# A minibinder against a Campylobacter integrase domain

The target was a phage integrase central domain-containing protein from Campylobacter, possibly just one domain of it.

Target sequence: MSIKEARDKKNEIKILLKTNESIREKEECDTSFRKIAEQYFLQRNDITKRTLNESIKRMENHCYPIIGDIPISNLKRSDILNVLEKIKLQKN

The starting design was a helical minibinder of 69 residues.

Starting sequence: SKEKIIEKIEKIIKKNDSDDAKSLKKVAKEAFEVVEKYENYEDLEDIIGALEPAFAAREKIEEEKKKKQ

Backbone model:
Amino acid sequence: MSIKEARDKKNEIKILLKTNESIREKEECDTSFRKIAEQYFLQRNDITKRTLNESIKRMENHCYPIIGDIPISNLKRSDILNVLEKIKLQKN
Amino acid sequence: SKEKIIEKIEKIIKKNDSDDAKSLKKVAKEAFEVVEKYENYEDLEDIIGALEPAFAAREKIEEEKKKKQ
């Protein structure tokens, strides 16, 4: 590896580190409902592993298609109402 | 019935006239208190149970932004 190649690699690493810092800050500001809900289920210690897996599956089937990708900063009453309306239509 | 429980939760949500984090956190807590009385509605419990943590996280993020400003 030449001195130029080592210098170019160091600069590339600095750019990647700065980009990753910016991505992390954006993700914290734009954290999706799905990401928060996943943390909620993973942190629960009052349910069995089987129940946890069933809860995740129900969220994937009934909730996340509607609101899972909405940033929590933008989650509104209307979004919650849309999820509830879908559940009413499922007859279960 | 499940529809009747959903209608109670919708009423709680619609009574609130704000989409700010503190208001929605309160709504989520009230809605969960309704749902937890009914053991047979796991999908409602899952969905409604995840709302309060989501709005609490939003509230925390908004408070941290104020400290940086």

The site on the target was mostly helical. It included an aromatic patch around F33 and Y40, a stretch from S55 to C63, a loop holding L75 and K76, and a helix running from R77 through K88. The binder met it mainly with helix 1, the following loop and helix 3.

All structures here were computed, and every statement about binding is a prediction from a modelled interface, not a measurement. Each candidate carried mutations in the binder and was compared with the baseline, the best design up to that point.

## The faces of helices 1 and 3

The first candidate, E10Y, I47E and K65M, was predicted to destabilize the complex greatly. Binder position 10 gave up a salt bridge to target K88 for a hydrogen bond to target E85. The glutamate at 47 sat against target M59, C63, V83 and I87, where burying a charge was probably costly. The methionine at 65 only grazed target C29.

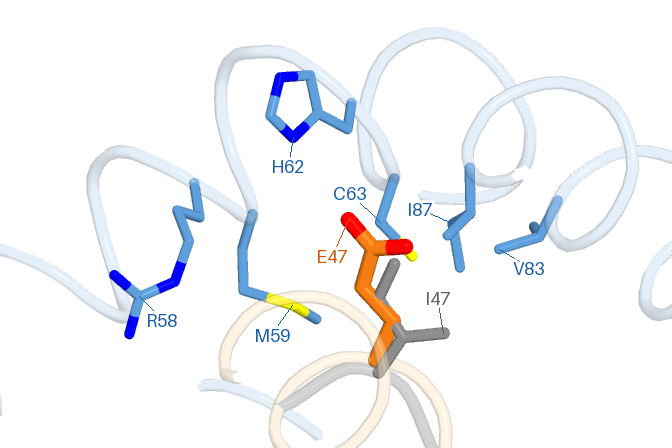
I47E beside target M59, C63, V83 and I87, with the old side chain gray, the new one orange and target residues blue. Here and below, any dashes link polar atoms that lie close in one sampled model; the text counts only contacts that most of the models share.

With E10S, E42D and A50I, predicted binding was reduced. The shorter side chains at 10 and 42 hardly reached the target, and the salt bridge to target K88 disappeared. The isoleucine at 50 added target F41 and M59 to its contacts, but binder D46 and L51 lost packing, perhaps through crowding.

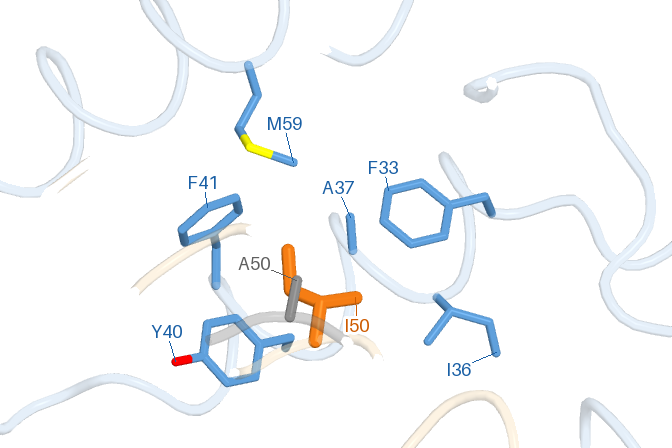
A50I among target F33, A37, Y40, F41 and M59.

I9R, I13V and R58Y together were predicted to diminish binding sharply. No reliable pose emerged, so only the old contacts offered clues. The two isoleucines had rested on the target helix between R77 and L84. Binder R58 had hydrogen-bonded to the backbone of target I72 and L75, an arrangement tyrosine would be unlikely to reproduce.

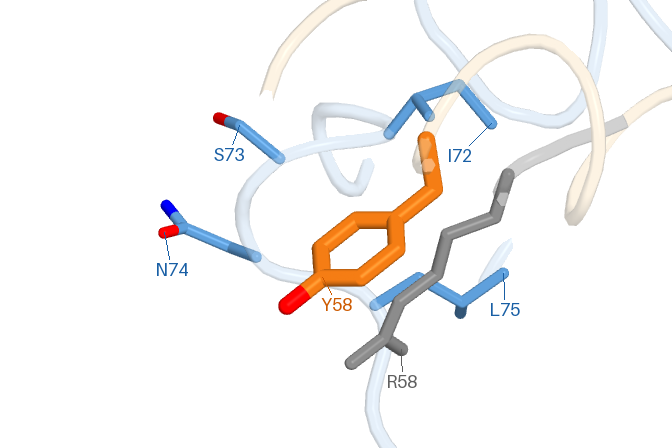
R58Y near target I72, S73, N74 and L75.

D43L, I48F and I61R were predicted to stabilize the complex, and this candidate became the baseline. Binder positions 43 and 48 had scarcely met the target. Now the leucine packed against target R58, H62 and I87, and the phenylalanine against target I80 and L84. The arginine at 61 loosened the contact with target E28. Filling underused space with hydrophobic side chains was a plausible explanation, though no mutation was tested alone.

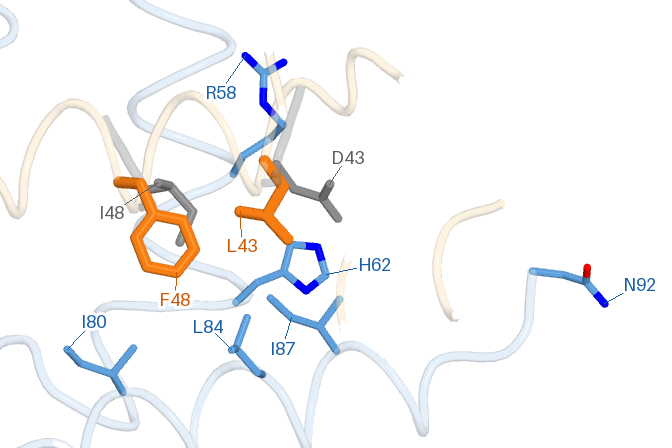
D43L and I48F with target R58, H62, I80, L84 and I87.

After I9V, E42K and L43M, predicted binding was essentially unchanged, and the baseline stayed. The valine drew back from target L84, the lysine gave up a salt bridge to target R58, and the methionine kept contact with target H62 and I87. That salt bridge appeared dispensable.

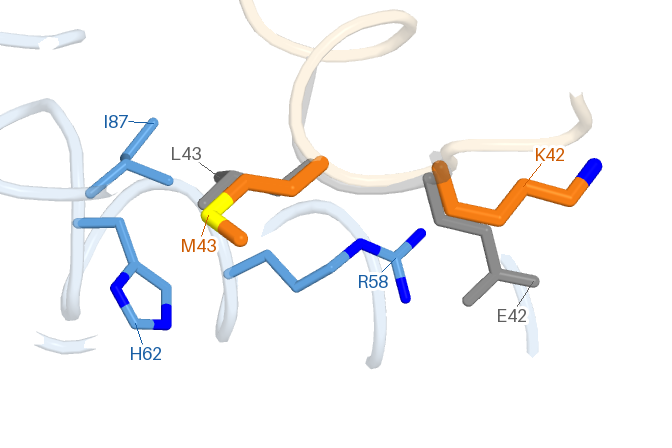
L43M and E42K beside target R58, H62 and I87.

## The loop and the aromatic patch

The combination of D19V, E42D and R58Q was predicted to destabilize the complex severely, and its pose was uncertain. Binder D19 had held target R77 by a salt bridge and a backbone hydrogen bond, and a valine side chain could supply neither. Glutamine at 58 might also have been too short to reach the target backbone at I72 and L75.

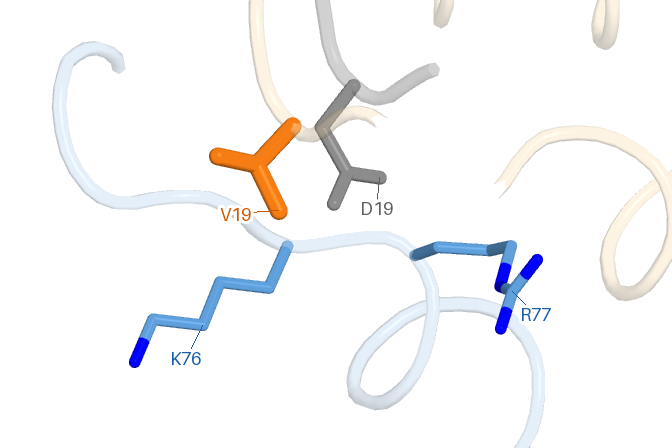
D19V next to target K76 and R77.

K2E, A54L and K65R left predicted binding about the same, so they were not kept. Binder position 2 lost its hydrogen bonds to the backbone of target I87 and Q90, and the arginine at 65 merely brushed the target. The leucine retained target F33 and I36 and reached I72, while binder D46 and P53 lost some packing. Gains and losses may have cancelled.

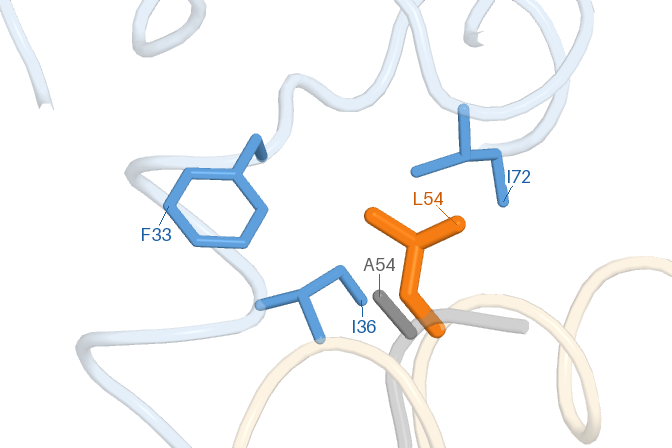
A54L against target F33, I36 and I72.

For K2H, I13Y and S18W, predicted binding was greatly reduced, with no trustworthy pose. Binder I13 had nestled against target R77, I80 and L81, and the backbone of binder S18 had hydrogen-bonded to that same arginine. Large aromatic rings may have overfilled this corner.

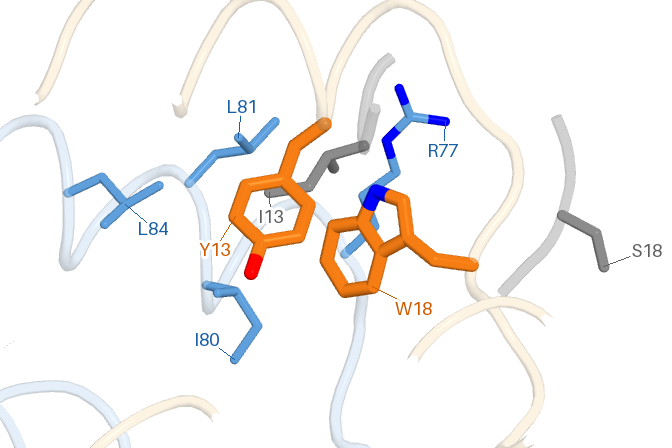
I13Y and S18W near target R77, I80, L81 and L84.

L51R, A54L and F55M were predicted to diminish binding heavily, and the binder could not be placed with confidence. Binder L51 had packed on target F33 and I80, and binder F55 on target L75 and I80. Because A54L had been tolerated earlier, suspicion fell on the other two, especially the charge introduced at 51.

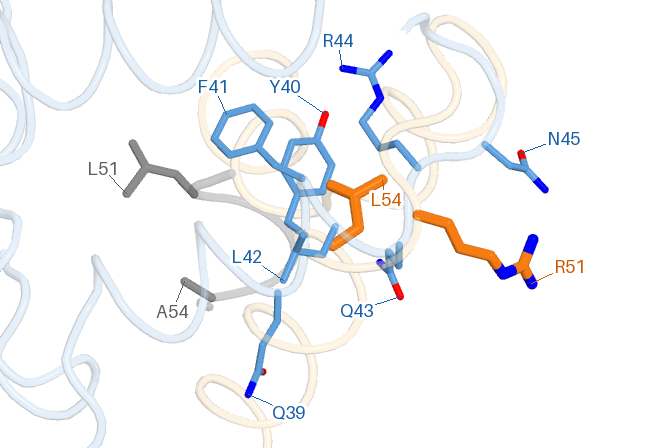
A54L and L51R, with the variant laid onto the earlier design's pose, alongside target Q39 through N45.

## Along the target helix from R77 to K88

E3R, I6T and L43G were predicted to destabilize the complex substantially. The pose shifted. The threonine hydrogen-bonded to target K88, where isoleucine had packed on both I87 and K88, and the glycine surrendered nearly all of the leucine's contacts. Binder position 3 had no lasting contact either way. Stripping hydrophobic cover from both sides of target I87 probably loosened the fit.

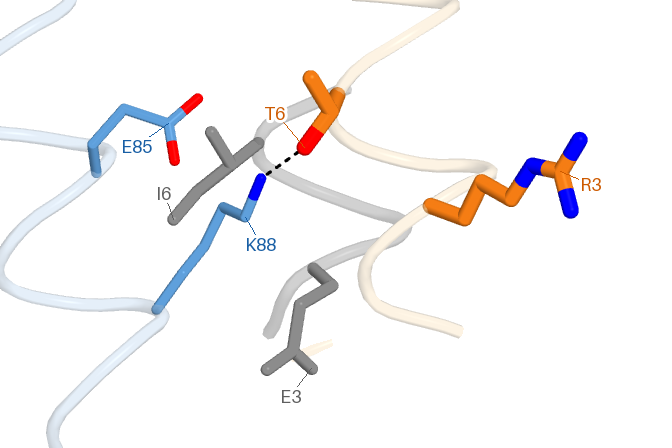
I6T and E3R near target E85 and K88, with the old binder laid onto the new pose.

Predicted binding was also far lower with F48I, A54L and R61K, which gave no dependable pose. The reversal at 48 removed the ring that had covered target I80 and L84, while binder R61 had been only marginally engaged. Yet the starting design had docked with isoleucine at 48, so the old contacts did not fully explain this result.

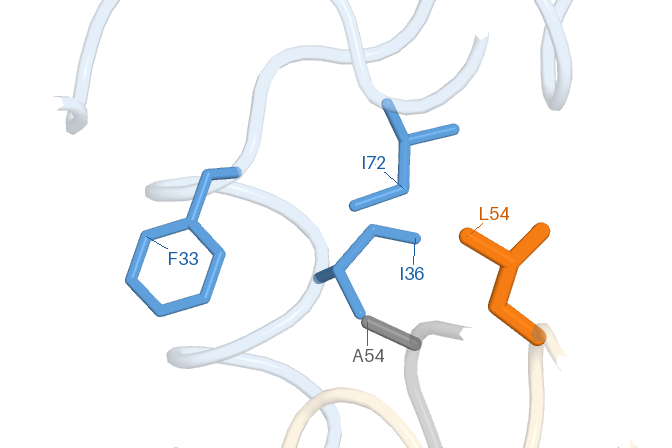
A54L beside target F33, I36 and I72.

With N16A, L43E and R61I, predicted binding was effectively unchanged, and the baseline stood. The alanine kept its hydrogen bond to target R77, which came from the binder's backbone. The glutamate lost target I87 but still lay against target R58 and H62, where its charge may have compensated. The isoleucine restored packing on target E28.

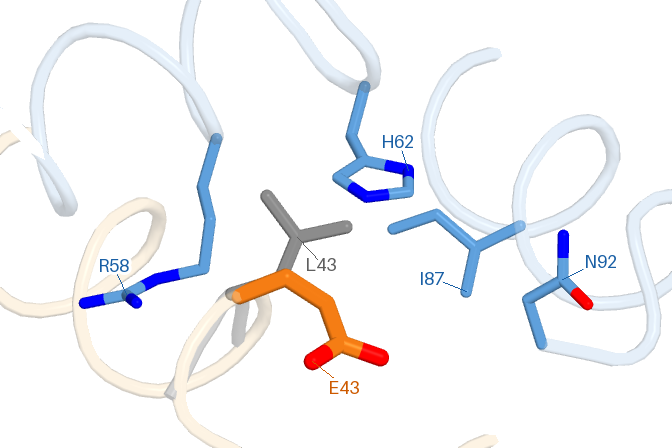
L43E with target R58, H62, I87 and N92.

I13L, E42D and D46W were predicted to diminish binding by a wide margin. The tryptophan spread over target Y40, F41, R44 and I47 and still hydrogen-bonded to target S55, but it forfeited the salt bridge to target R58. Binder position 42 lost hold of that arginine too. Near the new leucine, binder D19 lost its salt bridge to target R77. Extra surface apparently could not replace these charge pairs.

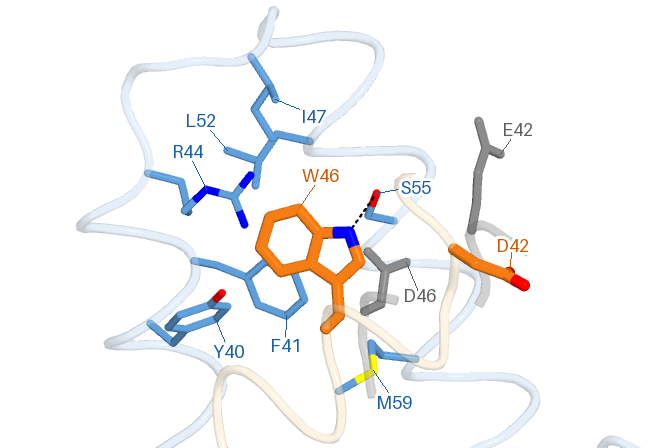
D46W and E42D near target Y40, F41, R44, S55 and M59.

K2R, I13V and K14R were predicted to boost binding, and they were carried forward into a new baseline. The valine kept target R77 and L81 but released I80, the arginine at 14 stayed on target L81, and position 2 lost its steady contacts. Binder I6 and E10 both gained packing on target L84. Helix 1 may have settled more comfortably, though the contacts did not identify a cause. I13V alone was thus unlikely to explain the earlier loss of pose alongside I9R and R58Y.

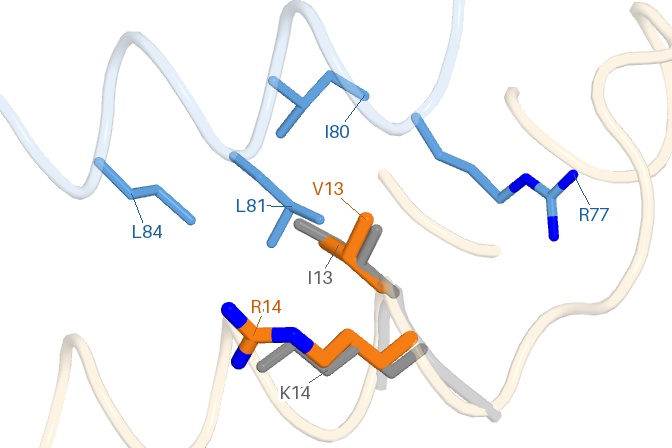
I13V and K14R against target R77, I80, L81 and L84.

## Helix 3 and the contacts around target R58 and R77

E42Q, L43E and I47K were predicted to destabilize the complex markedly, leaving no credible pose. Positions 42 and 43 had accepted changes before, including L43E itself. The likelier problem was the lysine replacing binder I47, which had packed on target C63. Both charges tried at 47 had now appeared in much poorer candidates.

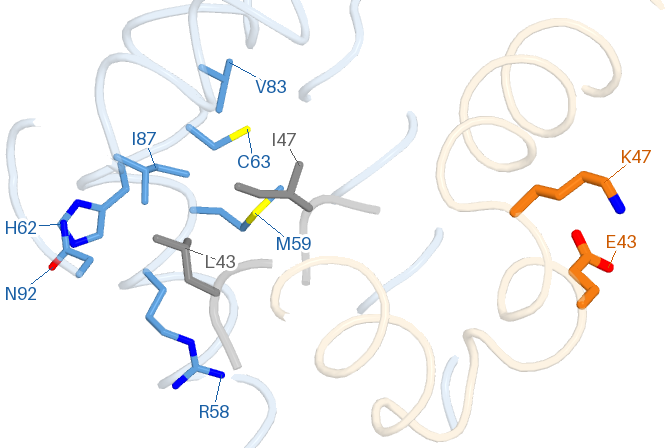
I47K and L43E, with the variant laid onto the earlier design's pose, near target R58, H62, C63 and I87.

With S18P, D19G and G49S, predicted binding was drastically reduced. Binder positions 18 and 19 both let go of target R77, and the pose moved. Proline lacks a backbone NH and restricts a loop's shape, while glycine offers no carboxylate, so together they probably undid this anchor. The serine did gain packing on target Y40.

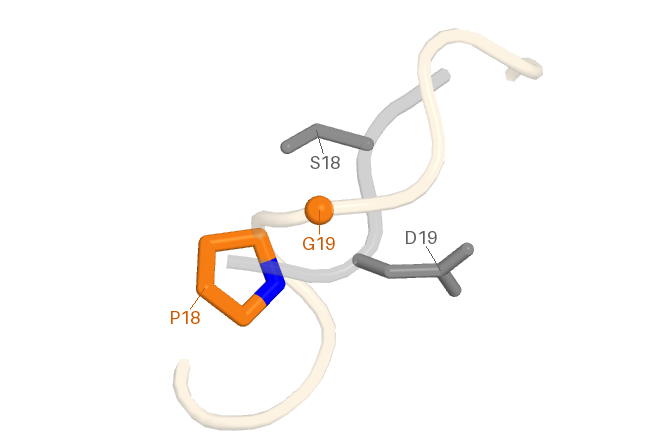
D19G and S18P, with the old binder laid onto the new pose and no target residue close enough to draw.

I9T, L24W and F55G were predicted to diminish binding strongly. The tryptophan packed on target L75, K76, R77 and I80 and hydrogen-bonded to the backbone of L75, while the threonine remained peripheral. The glycine, however, erased the ring that had covered target L75 and I80, and binder F48 and L51 lost contacts too. Glycine also tends to weaken helices, so the tryptophan may have been unable to make up the loss.

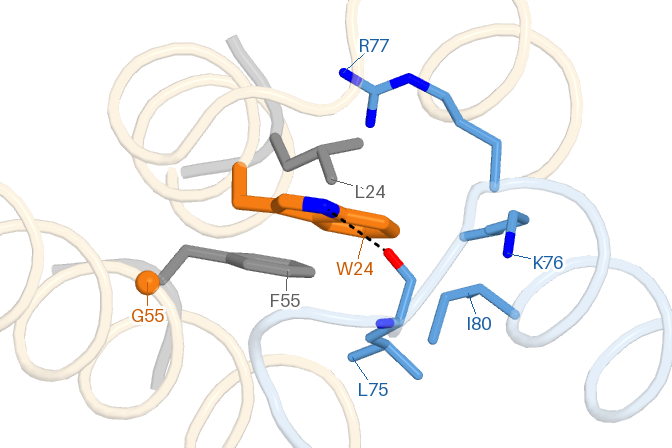
L24W and F55G by target L75, K76, R77 and I80.

N16S, V35A and E42S were predicted to destabilize the complex. The serine at 16 preserved the backbone bond to target R77, and position 35 stayed outside the interface. The serine at 42 hydrogen-bonded to target R58, while binder D46 switched its salt bridge from that arginine to target R44 and lost packing on target S55 and M59. That rearrangement may have been the cost.

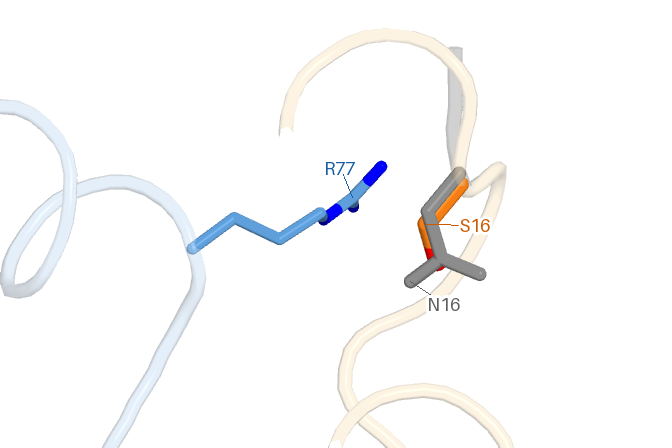
N16S next to target R77.

For D19L, D46Q and A50G, predicted binding was far weaker, and no convincing pose was found. These mutations removed the carboxylates that had paired with target R77 and R58, along with the methyl group tucked against target F33, A37 and Y40. Any of these losses could have contributed.

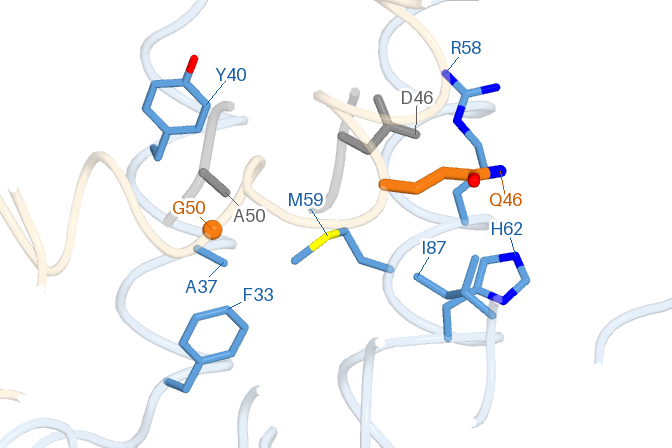
D46Q and A50G near target F33, A37, Y40, R58 and M59.

## The whole interface

The best design combined D43L, I48F and I61R with K2R, I13V and K14R. Its predicted binding was greatly improved over the start, and its interface was modelled with confidence. In this model, binder R61 hydrogen-bonded to target T31 and to the backbone of target E28.

Final sequence: SREKIIEKIEKIVRKNDSDDAKSLKKVAKEAFEVVEKYENYELLEDIFGALEPAFAAREKREEEKKKKQ

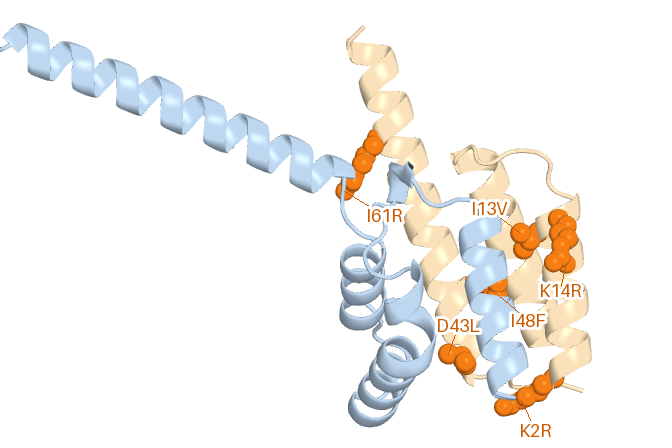
The final complex, with the target pale blue, the binder pale orange and the side chains that differ from the start as orange spheres.

Since mutations always came in groups, the lessons for single positions were inferences. The predictions favored a hydrophobic face on the binder's helix 3: an uncharged, aliphatic I47 against target C63, and F48, L51 and F55 covering target F33, L75, I80 and L84. Alanine suited binder position 50 against the aromatic patch. On helix 1, they favored I6 and a compact V13 along the target helix, with E10 paired to target K88.

Around that core, the predictions favored polar anchors: binder D19 and its loop backbone on target R77, binder D46 on target S55 and R58, and binder R58 on the backbone of target I72 and L75. Binder position 43 was more forgiving, accommodating leucine, methionine or glutamate. The predictions argued against charges at binder positions 47 and 51, glycine in place of packing side chains, bulky rings at 13 or 46, and any trade of those anchors for more contact surface.